The target was a KTSC domain-containing protein.

Target sequence: MKKIIGNLLYDTEKAEKIYSYRSKRKTGSFGAVNFYSWFDIDVYKTKKDNYFIYGCPSDEYKYSLKPFIEEFSEPEFKEILKKIDPDRYTEFGFDDIEEA

Starting nanobody, numbered sequentially along the chain: QWQLVESGGGLVQAGGSLRLSCTASGFTLSNNPVGWYRQTAGNEREWVALILFGDSIEYADSVKGRFTISRDNAKNTVYLQMNSLKPEDTAVYYCTAIASTEWGIYKNYWGQGTPVTVSS

Folding the sequences together gives this model.
């Protein structure tokens, strides 16, 4: 999948998939009801060290939702790792964690 | 390009009834949440009656027992049957529906509205 955001082309076939996780994301609201869906998220890194994500809705909650590409950042990726996979944080070359 | 068109509004005396219709073009209403909002002058739009995912129905407390929402998928139309109308039901009534976008979210779409005036 590819997408142009601003003047940048993001292409899952030309970037490296470096991580995958599931995320529950708000997909909208209607009246007093908020909608949430689970997405399978792939984190990509380009040859220019730009981050982006590809999200695909899980089959279980697929109500006409489309896959997406969204800009991402190294700080956002670090926050994901700290939250869901802290034991692997240093495997991605991040060394900015100090012992308390 | 898809569009929602309301009809059936007008002037009615308190205690009377009206039936609003909203027909979609360019997309199918089935399986998508659809509903009705209303707006009085100087206020925000407020929801009135909704059909949600899985065909569950919600009504605002102020209209429960008086209003009935229904959908005719063959006609691509949603209805609002309004009975026992009160002057406080006077508003512009808007049809709304949601559809998915390429950003992994639903976007709300709105009709242009149909005015309802309930005289005392």
């Amino acid at each position: 999948m590819k997408k142009i955001i601003g003047n940048l082309l993001y292409d899952t076939e030309k970037a490296e998939k470096i991580y995958s996780y599931r995320s529950k994301r708000k997909t909208g609201s209607f009246g007093a009801v908020n909608f949430y869906s689970w997405f399978d998220i792939d984190v990509y890194k380009t040859k220019k060290d730009n981050y982006f994500i590809y999200g695909c809705p899980s089959d279980e909650y697929k109500y006409s939702l489309k896959p997406f590409i969204e800009e991402f950042s190294e700080p956002e990726f670090k926050e994901i790792l700290k939250k869901i996979d802290p034991d692997r944080y240093t495997e991605f070359g991040f060394d900015d964690i100090e012992e308390a | 390009q898809w569009q929602l068109v309301e009809s059936g509004g007008g002037l009615v005396q308190a205690g009377g009834s009206l039936r609003l219709s909203c027909t979609a073009s360019g997309f199918t209403l089935s399986n998508n949440p659809v509903g009705w909002y209303r707006q009085t002058a100087g206020n925000e739009r407020e929801w009135v009656a909704l059909i949600l995912f899985g065909d569950s129905i919600e009504y605002a407390d102020s209209v429960k027992g008086r209003f009935t929402i229904s959908r005719d998928n063959a006609k691509n139309t949603v209805y609002l049957q309004m009975n026992s109308l009160k002057p406080e039901d006077t508003a512009v009534y808007y049809c709304t529906a949601i559809a998915s976008t390429e950003w992994g979210i639903y976007k709300n779409y709105w009709g242009q509205g149909t005015p309802v005036t309930v005289s005392s």

All structures and changes in binding described here were predicted by computer, and none was measured.

The first mutant changed Glu102 to Trp in the nanobody's CDR3 loop, and by the model it was less likely to bind than the starting design, its parent sequence. The glutamate had only grazed the target's Lys3, Pro67 and Phe68. With tryptophan, the nanobody could not be placed reliably, perhaps because a bulky, neutral ring suits a spot near lysine less well than an acid does.

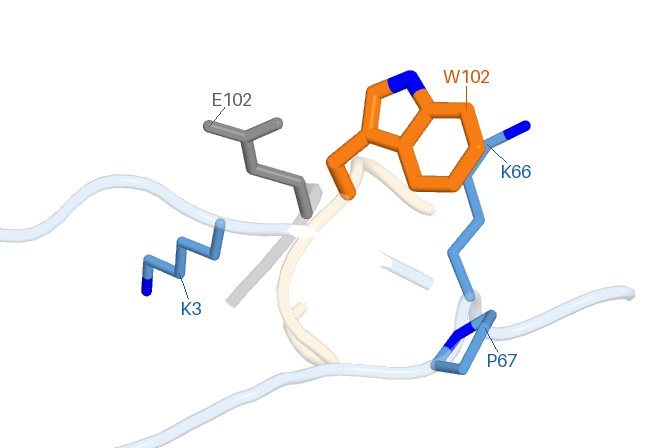
Glu102 to Trp near the target's Lys3, Lys66 and Pro67, with the old side chain gray, the new one orange and target residues blue. These views use one predicted model apiece and draw its polar contacts as dashes; the description keeps to bonds found in a majority of the models.

Phe53 to His in CDR2, together with Tyr106 to His in CDR3, made predicted binding far less likely. Phe53 had rested against the target's Phe35. Tyr106 had lain against target residues Thr27 and Leu65 and hydrogen-bonded to the backbones of Thr27 and Tyr63. The mutant had no dependable bound structure. Smaller, more polar rings may cover these surfaces poorly, though either edit could have been responsible.

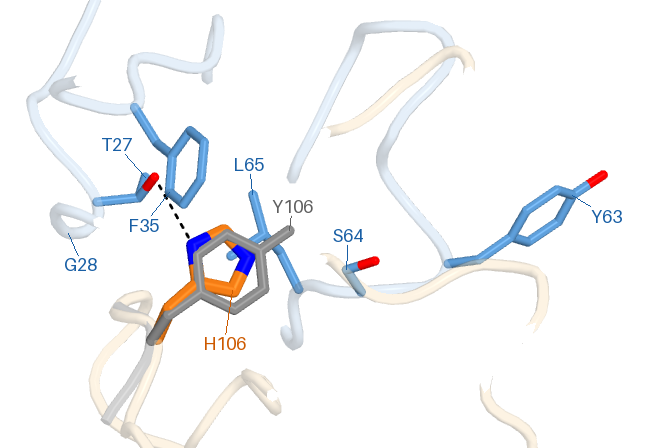
Tyr106 to His among the target's Thr27, Tyr63, Ser64 and Leu65.

Leu52 to Ile, in CDR2, left the nanobody less likely to bind in the model. Leucine had fitted against the target's Phe30 and Val33, whereas isoleucine hardly reached them. Both side chains are hydrophobic and equal in size, so the cost probably came from shape: isoleucine branches closer to the backbone.

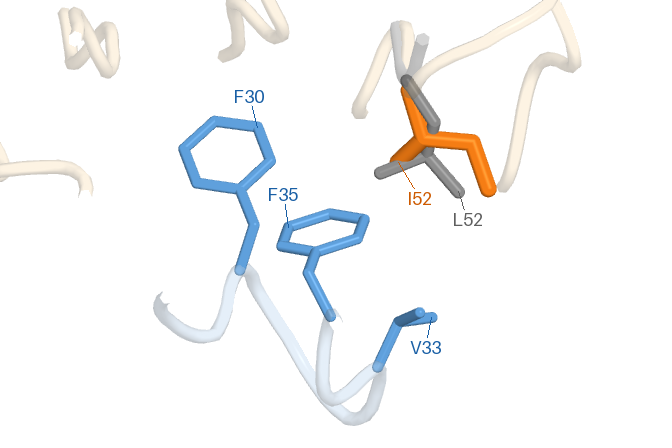
Leu52 to Ile beside the target's Phe30, Val33 and Phe35.

With Ile105 to Thr in CDR3, the model judged binding more likely. Both residues sat against the target's Thr27, and elsewhere the nanobody's Pro33 gained contact with the target's Phe35. Threonine keeps the branched shape while adding a hydroxyl, which may better suit a polar neighbour. This mutant became the parent sequence.

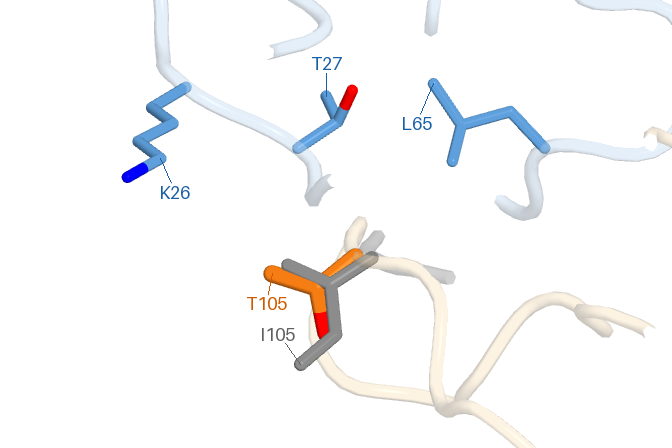
Ile105 to Thr beside the target's Lys26, Thr27 and Leu65.

Phe53 to Ser gave a mutant predicted to be far less likely to bind. It removed the CDR2 ring that had met the target's Phe35, and no convincing complex emerged. Because this edit came alone, it suggests that the aromatic contact mattered a great deal and that a small, polar side chain could not replace it.

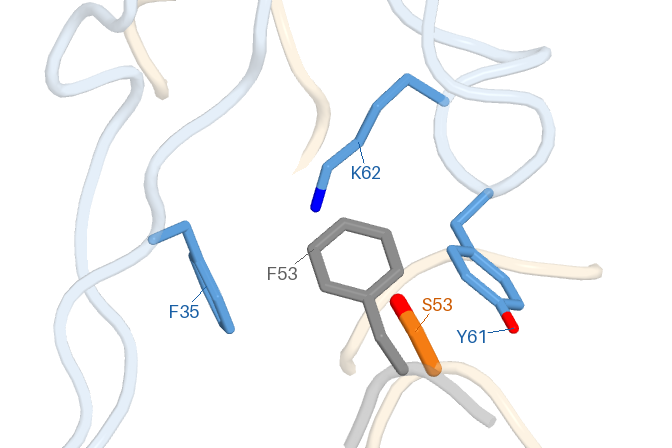
Phe53 to Ser, overlaid on the parent's pose, with the target's Phe35, Tyr61 and Lys62.

The next mutant combined Val34 to Leu in CDR1 with Tyr106 to Arg, and was far less likely to bind by the model. Position 34 remained at the fringe of the target's Phe30. Arginine kept the backbone pairing with the target's Thr27 and contact with its Leu65, and formed hydrogen bonds to its Thr27 and Ser64, but lost tyrosine's close fit against Thr27. Polar bonds may be a poor substitute for that ring, although Leu34 could also have contributed.

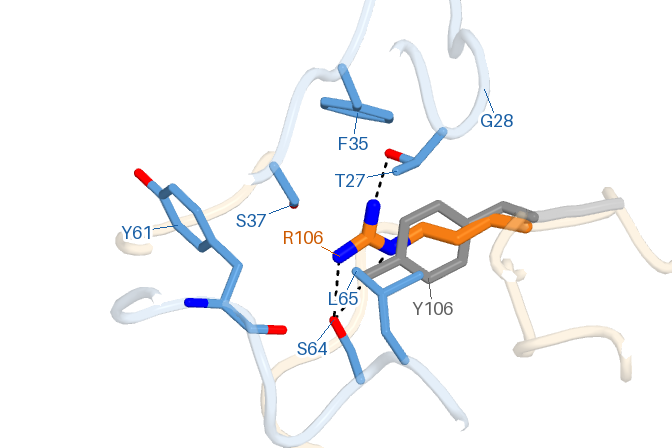
Tyr106 to Arg among the target's Thr27, Phe35, Ser64 and Leu65.

Changing Gly104 to Pro in CDR3 made binding much less likely in the prediction. The glycine had lightly brushed the target's Thr27, Phe39, Leu65, Lys66 and Phe68, and the mutant's placement was uncertain. Proline adds bulk and restricts the backbone, either of which could upset a loop in such close quarters.

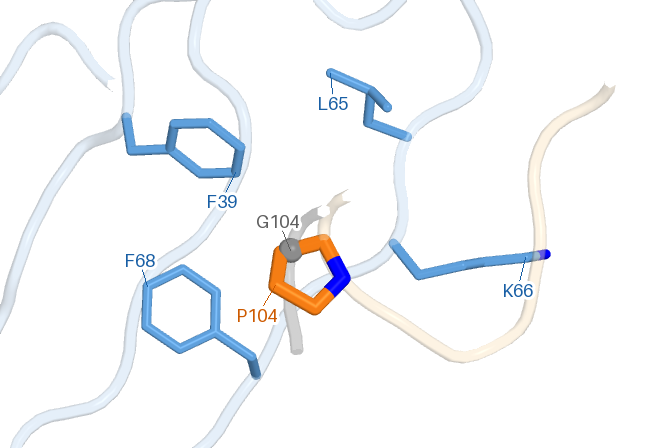
Gly104 to Pro near the target's Phe39, Leu65, Lys66 and Phe68.

Ser100 to Val, also in CDR3, was computed to be far less likely to bind. Serine had hydrogen-bonded to the backbone of the target's Ser64 and nestled against its Leu65. Valine, which yielded no trustworthy complex, is bulkier and lacks a hydroxyl, so it probably could not reproduce that close polar contact.

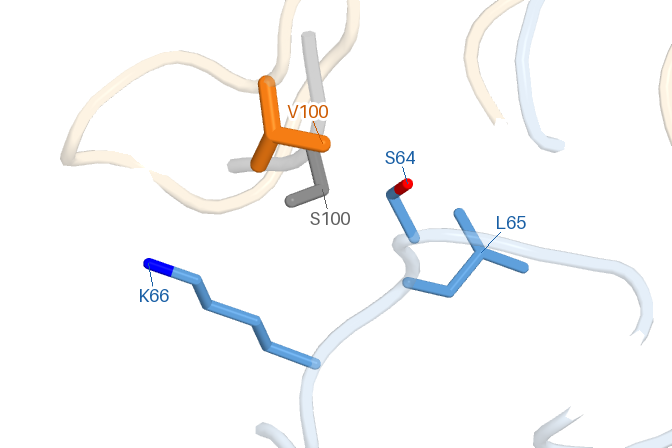
Ser100 to Val beside the target's Ser64, Leu65 and Lys66.

Asn32 to Leu in CDR1 arrived with Glu102 to Asp, and the model rated this mutant more likely to bind. In the parent sequence, Glu102 had leaned on the target's Lys3 and bonded to it through its own backbone. Aspartate kept that hydrogen bond and formed a salt bridge with the target's Lys66, suggesting that the shorter acid placed its charge better. Leu32, like the asparagine, made only glancing contact. Elsewhere, the nanobody's Asn108 gained a hydrogen bond to the backbone of the target's Ser29, while Ile98 in CDR3 lost contact with the target's Phe35. Neither edit was tested alone, and both were carried forward.

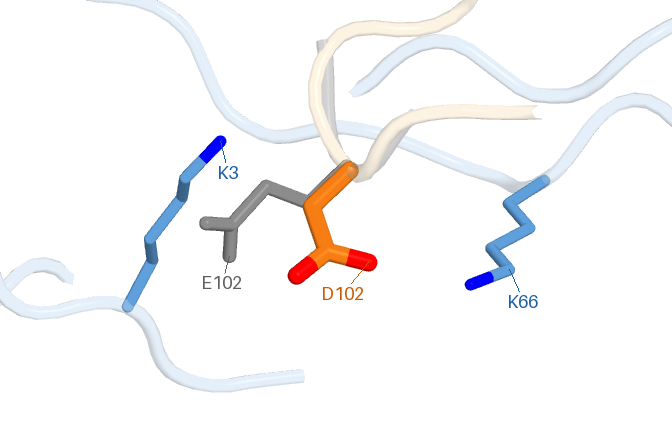
Glu102 to Asp with the target's Lys3 and Lys66.

Tyr106 to Asp made the nanobody far less likely to bind, according to the model. Tyrosine had spanned the target's Thr27 and Leu65 and bonded to the backbone of its Tyr63, while the mutant could not be positioned with confidence. A short, charged side chain presumably cannot cover the same surface, and it is costly to shield from water.

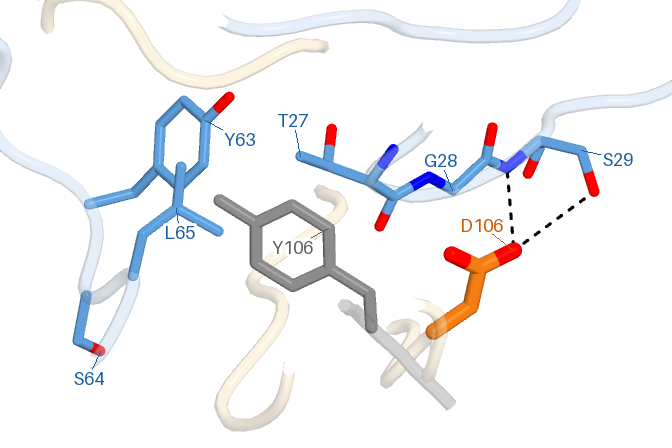
Tyr106 to Asp among the target's Thr27, Tyr63, Ser64 and Leu65.

Pairing Asp55 to Phe in CDR2 with Asp102 to Ser made modelled binding much less likely. Neither residue at position 55 touched the target consistently. Serine lost the salt bridge to the target's Lys66 and the hydrogen bond to its Lys3, and neighbouring Trp103 slipped off the target's Ile5. New contacts elsewhere, including with the target's Phe35, did not compensate. The missing charge at 102 is a plausible cause, but the edits were not separated.

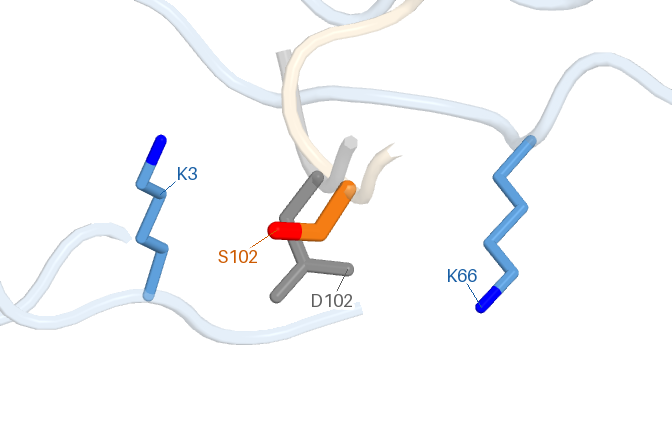
Asp102 to Ser with the target's Lys3 and Lys66.

A mutant carrying Ser100 to Arg and Trp103 to Tyr came out far less likely to bind in the model. Ser100 had bonded to the backbone of the target's Ser64 and touched its Lys66, while Trp103 had covered the target's Lys3 and Ile5. No reliable arrangement was found. Arginine may have been too long, tyrosine too small, or both.

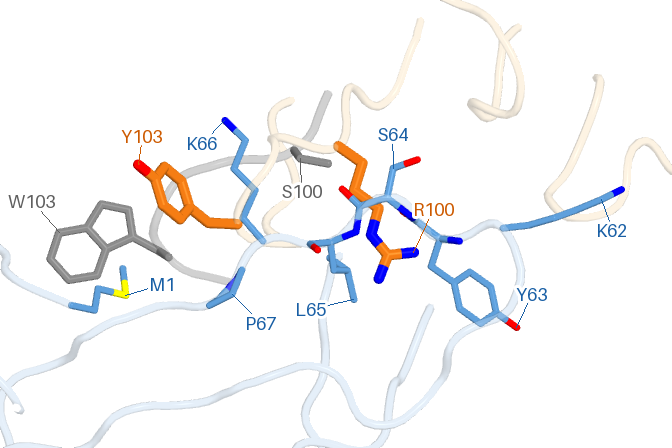
Ser100 to Arg and Trp103 to Tyr, overlaid on the parent's pose, near the target's Met1, Ser64, Leu65 and Lys66.

Gly35 to Leu, in CDR1, was predicted to make binding far less likely. Glycine had sat just within reach of the target's Phe30, and the mutant had no well-defined binding position. The nanobody's Pro33, Leu50, Leu52, Thr96 and Ile98 already surrounded that ring, so leucine may have filled space the ring needed.

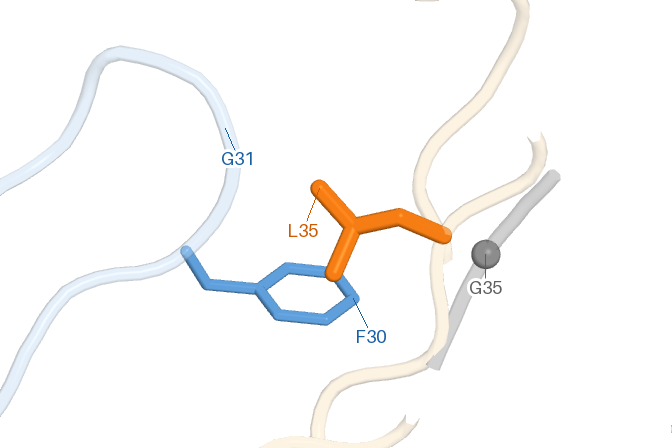
Gly35 to Leu, overlaid on the parent's pose, beside the target's Phe30 and Gly31.

Val34 to Ala in CDR1 and Gly54 to His in CDR2 together made the nanobody more likely to bind, by the model. Alanine, like valine, scarcely met the target's Phe30. Histidine hydrogen-bonded to the target's Glu60, a natural acceptor, where glycine had made no lasting contact. Phe53 also gained contact with the target's Tyr61, and Tyr106 exchanged its bond to the target's Tyr63 for a bond and close contact with Ser64. The longer reach of CDR2 may have helped, though Ala34 could share the credit. Both edits entered the parent sequence.

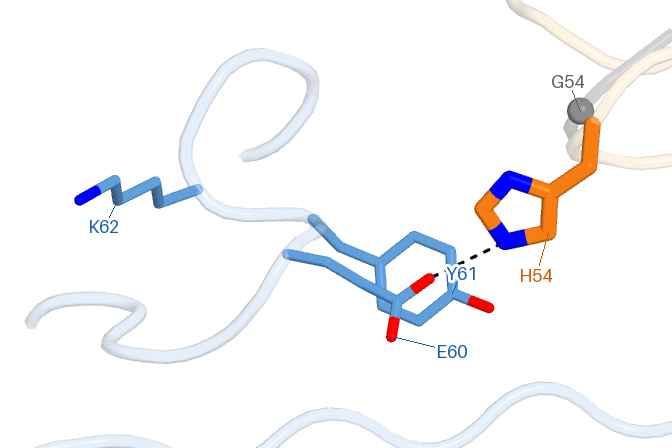
Gly54 to His with the target's Glu60, Tyr61 and Lys62.

With Gly104 to Thr and Thr105 to His, the model found binding far less likely. These CDR3 residues had lain near the target's Thr27, with the glycine also skirting its Phe39, Leu65, Lys66 and Phe68. The mutant's contacts could not be read reliably. As with proline earlier, position 104 may have lacked room for a side chain, although His105 could also have interfered.

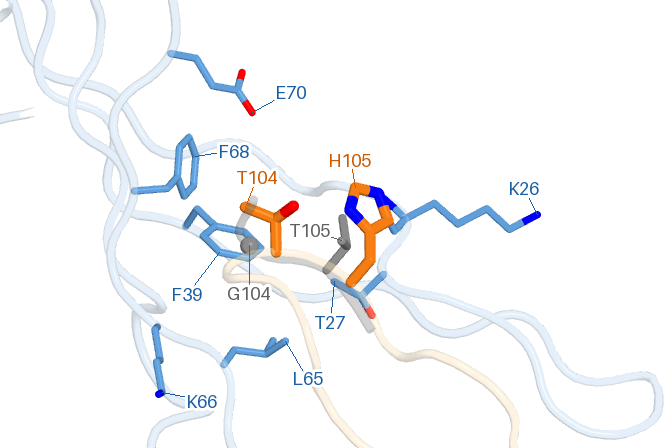
Gly104 to Thr and Thr105 to His near the target's Thr27, Phe39, Leu65 and Phe68.

Ser100 to Arg and Trp103 to Tyr were then tried on the updated parent sequence, and predicted binding was again far less likely. The original residues had still engaged the target's Ser64 backbone and its Lys3 and Ile5, respectively, and the mutant again lacked a credible complex. Ala34 and His54 evidently did not make this pair tolerable.

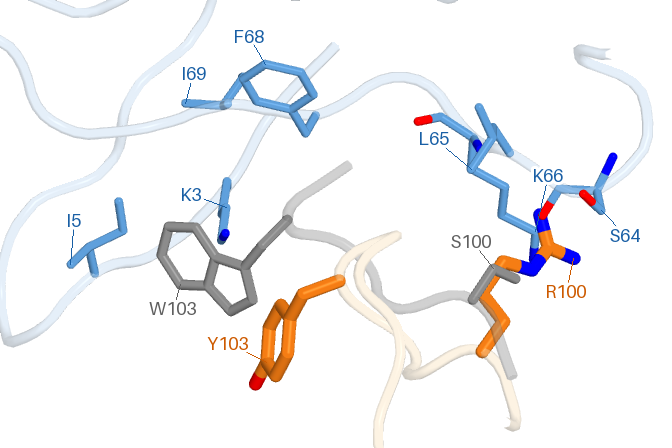
Ser100 to Arg and Trp103 to Tyr with the target's Lys3, Ile5, Ser64 and Lys66.

His54 to Gly, combined with Ser100 to Glu, left the nanobody much less likely to bind in the prediction. Position 54 gave up its bond to the target's Glu60 and instead bonded through its backbone to the target's Tyr63. Glutamate lay against the target's Ser64 and Lys66 but lacked serine's hydrogen bond to the Ser64 backbone. Either lost bond could have mattered.

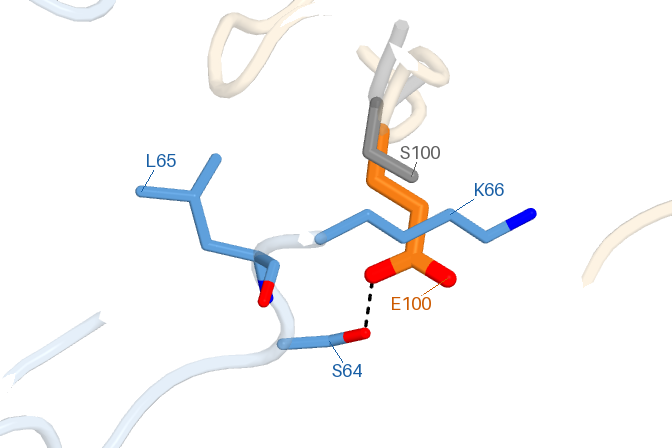
Ser100 to Glu beside the target's Ser64, Leu65 and Lys66.

Leu50 to Trp in CDR2 and Ser100 to Ile produced a mutant that the model considered far less likely to bind. Leu50 had flanked the target's Phe30, and Ser100 had held the backbone of the target's Ser64. Both replacements are larger, so crowding is a reasonable guess, but the predicted structure was too uncertain to show it.

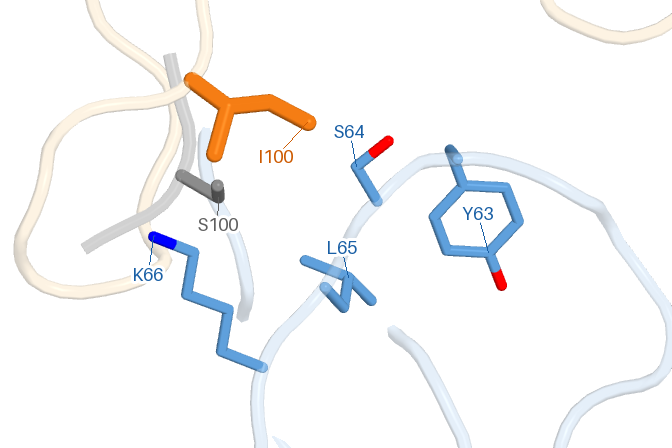
Ser100 to Ile near the target's Tyr63, Ser64, Leu65 and Lys66.

Leu32 to His together with Tyr106 to His made computed binding far less likely. Position 32 lost its faint contact with the target's Ser64. His106 kept the backbone pairing with the target's Thr27, added another bond to it and reached the target's Phe35, but let go of Ser64. The nanobody's Asn108 also lost its bond to the target's Ser29, while framework residues Tyr37 and Trp47 gained contacts. This mixture of gains and losses does not readily explain so large a drop.

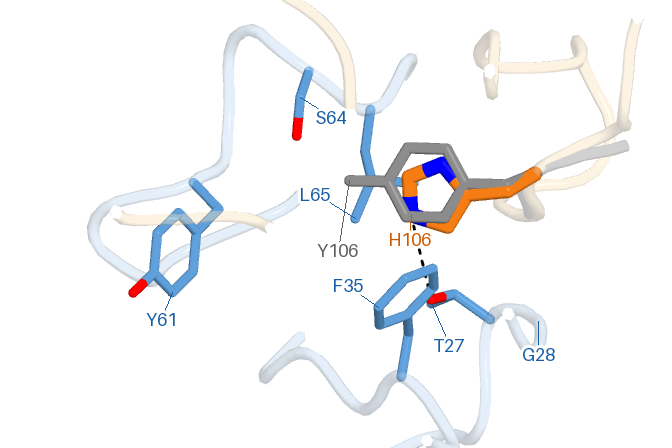
Tyr106 to His among the target's Thr27, Phe35, Ser64 and Leu65.

The best design overall carried Asn32 to Leu, Val34 to Ala, Gly54 to His, Glu102 to Asp and Ile105 to Thr. By the model, it was far more likely to bind than the starting nanobody, and its interface was predicted with confidence.

Final sequence: QWQLVESGGGLVQAGGSLRLSCTASGFTLSNLPAGWYRQTAGNEREWVALILFHDSIEYADSVKGRFTISRDNAKNTVYLQMNSLKPEDTAVYYCTAIASTDWGTYKNYWGQGTPVTVSS

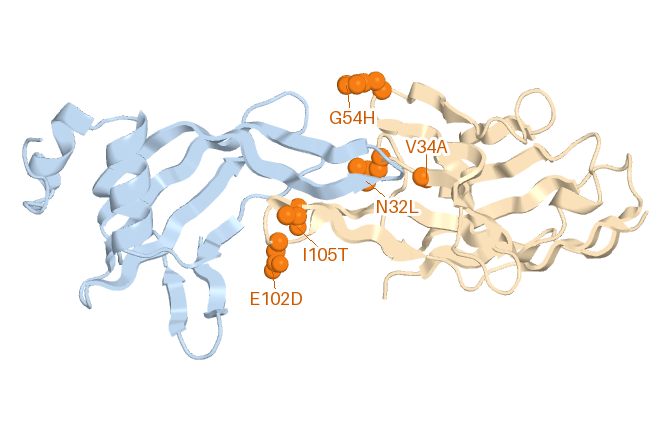
The whole final complex, with the target pale blue, the nanobody pale orange and side chains that differ from the start as orange spheres.

For this target, the predictions favored a hydrophobic cradle around its Phe30 and Phe35, built from the nanobody's Pro33, Leu50, Leu52, Phe53, Thr96 and Ile98. Shape appeared to matter alongside greasiness: leucine beat isoleucine at 52, an aromatic ring beat serine at 53, and glycine beat leucine at nearby 35.

In CDR3, they favored tyrosine at 106 to span the target's Thr27, Ser64 and Leu65, and a small hydroxyl side chain at 100 to meet the target's Ser64 backbone. Tryptophan at 103 covered the target's Lys3 and Ile5, followed by glycine at 104 and threonine at 105. The preferred sequence also had a short acid at 102 near the target's lysines and a histidine at 54 facing its Glu60, though each arrived with a second edit.

By these predictions, the things to avoid were added bulk at nanobody positions 35, 100 and 104, loss of the acid at 102, and replacement of the rings at 53 and 106 with smaller or charged side chains.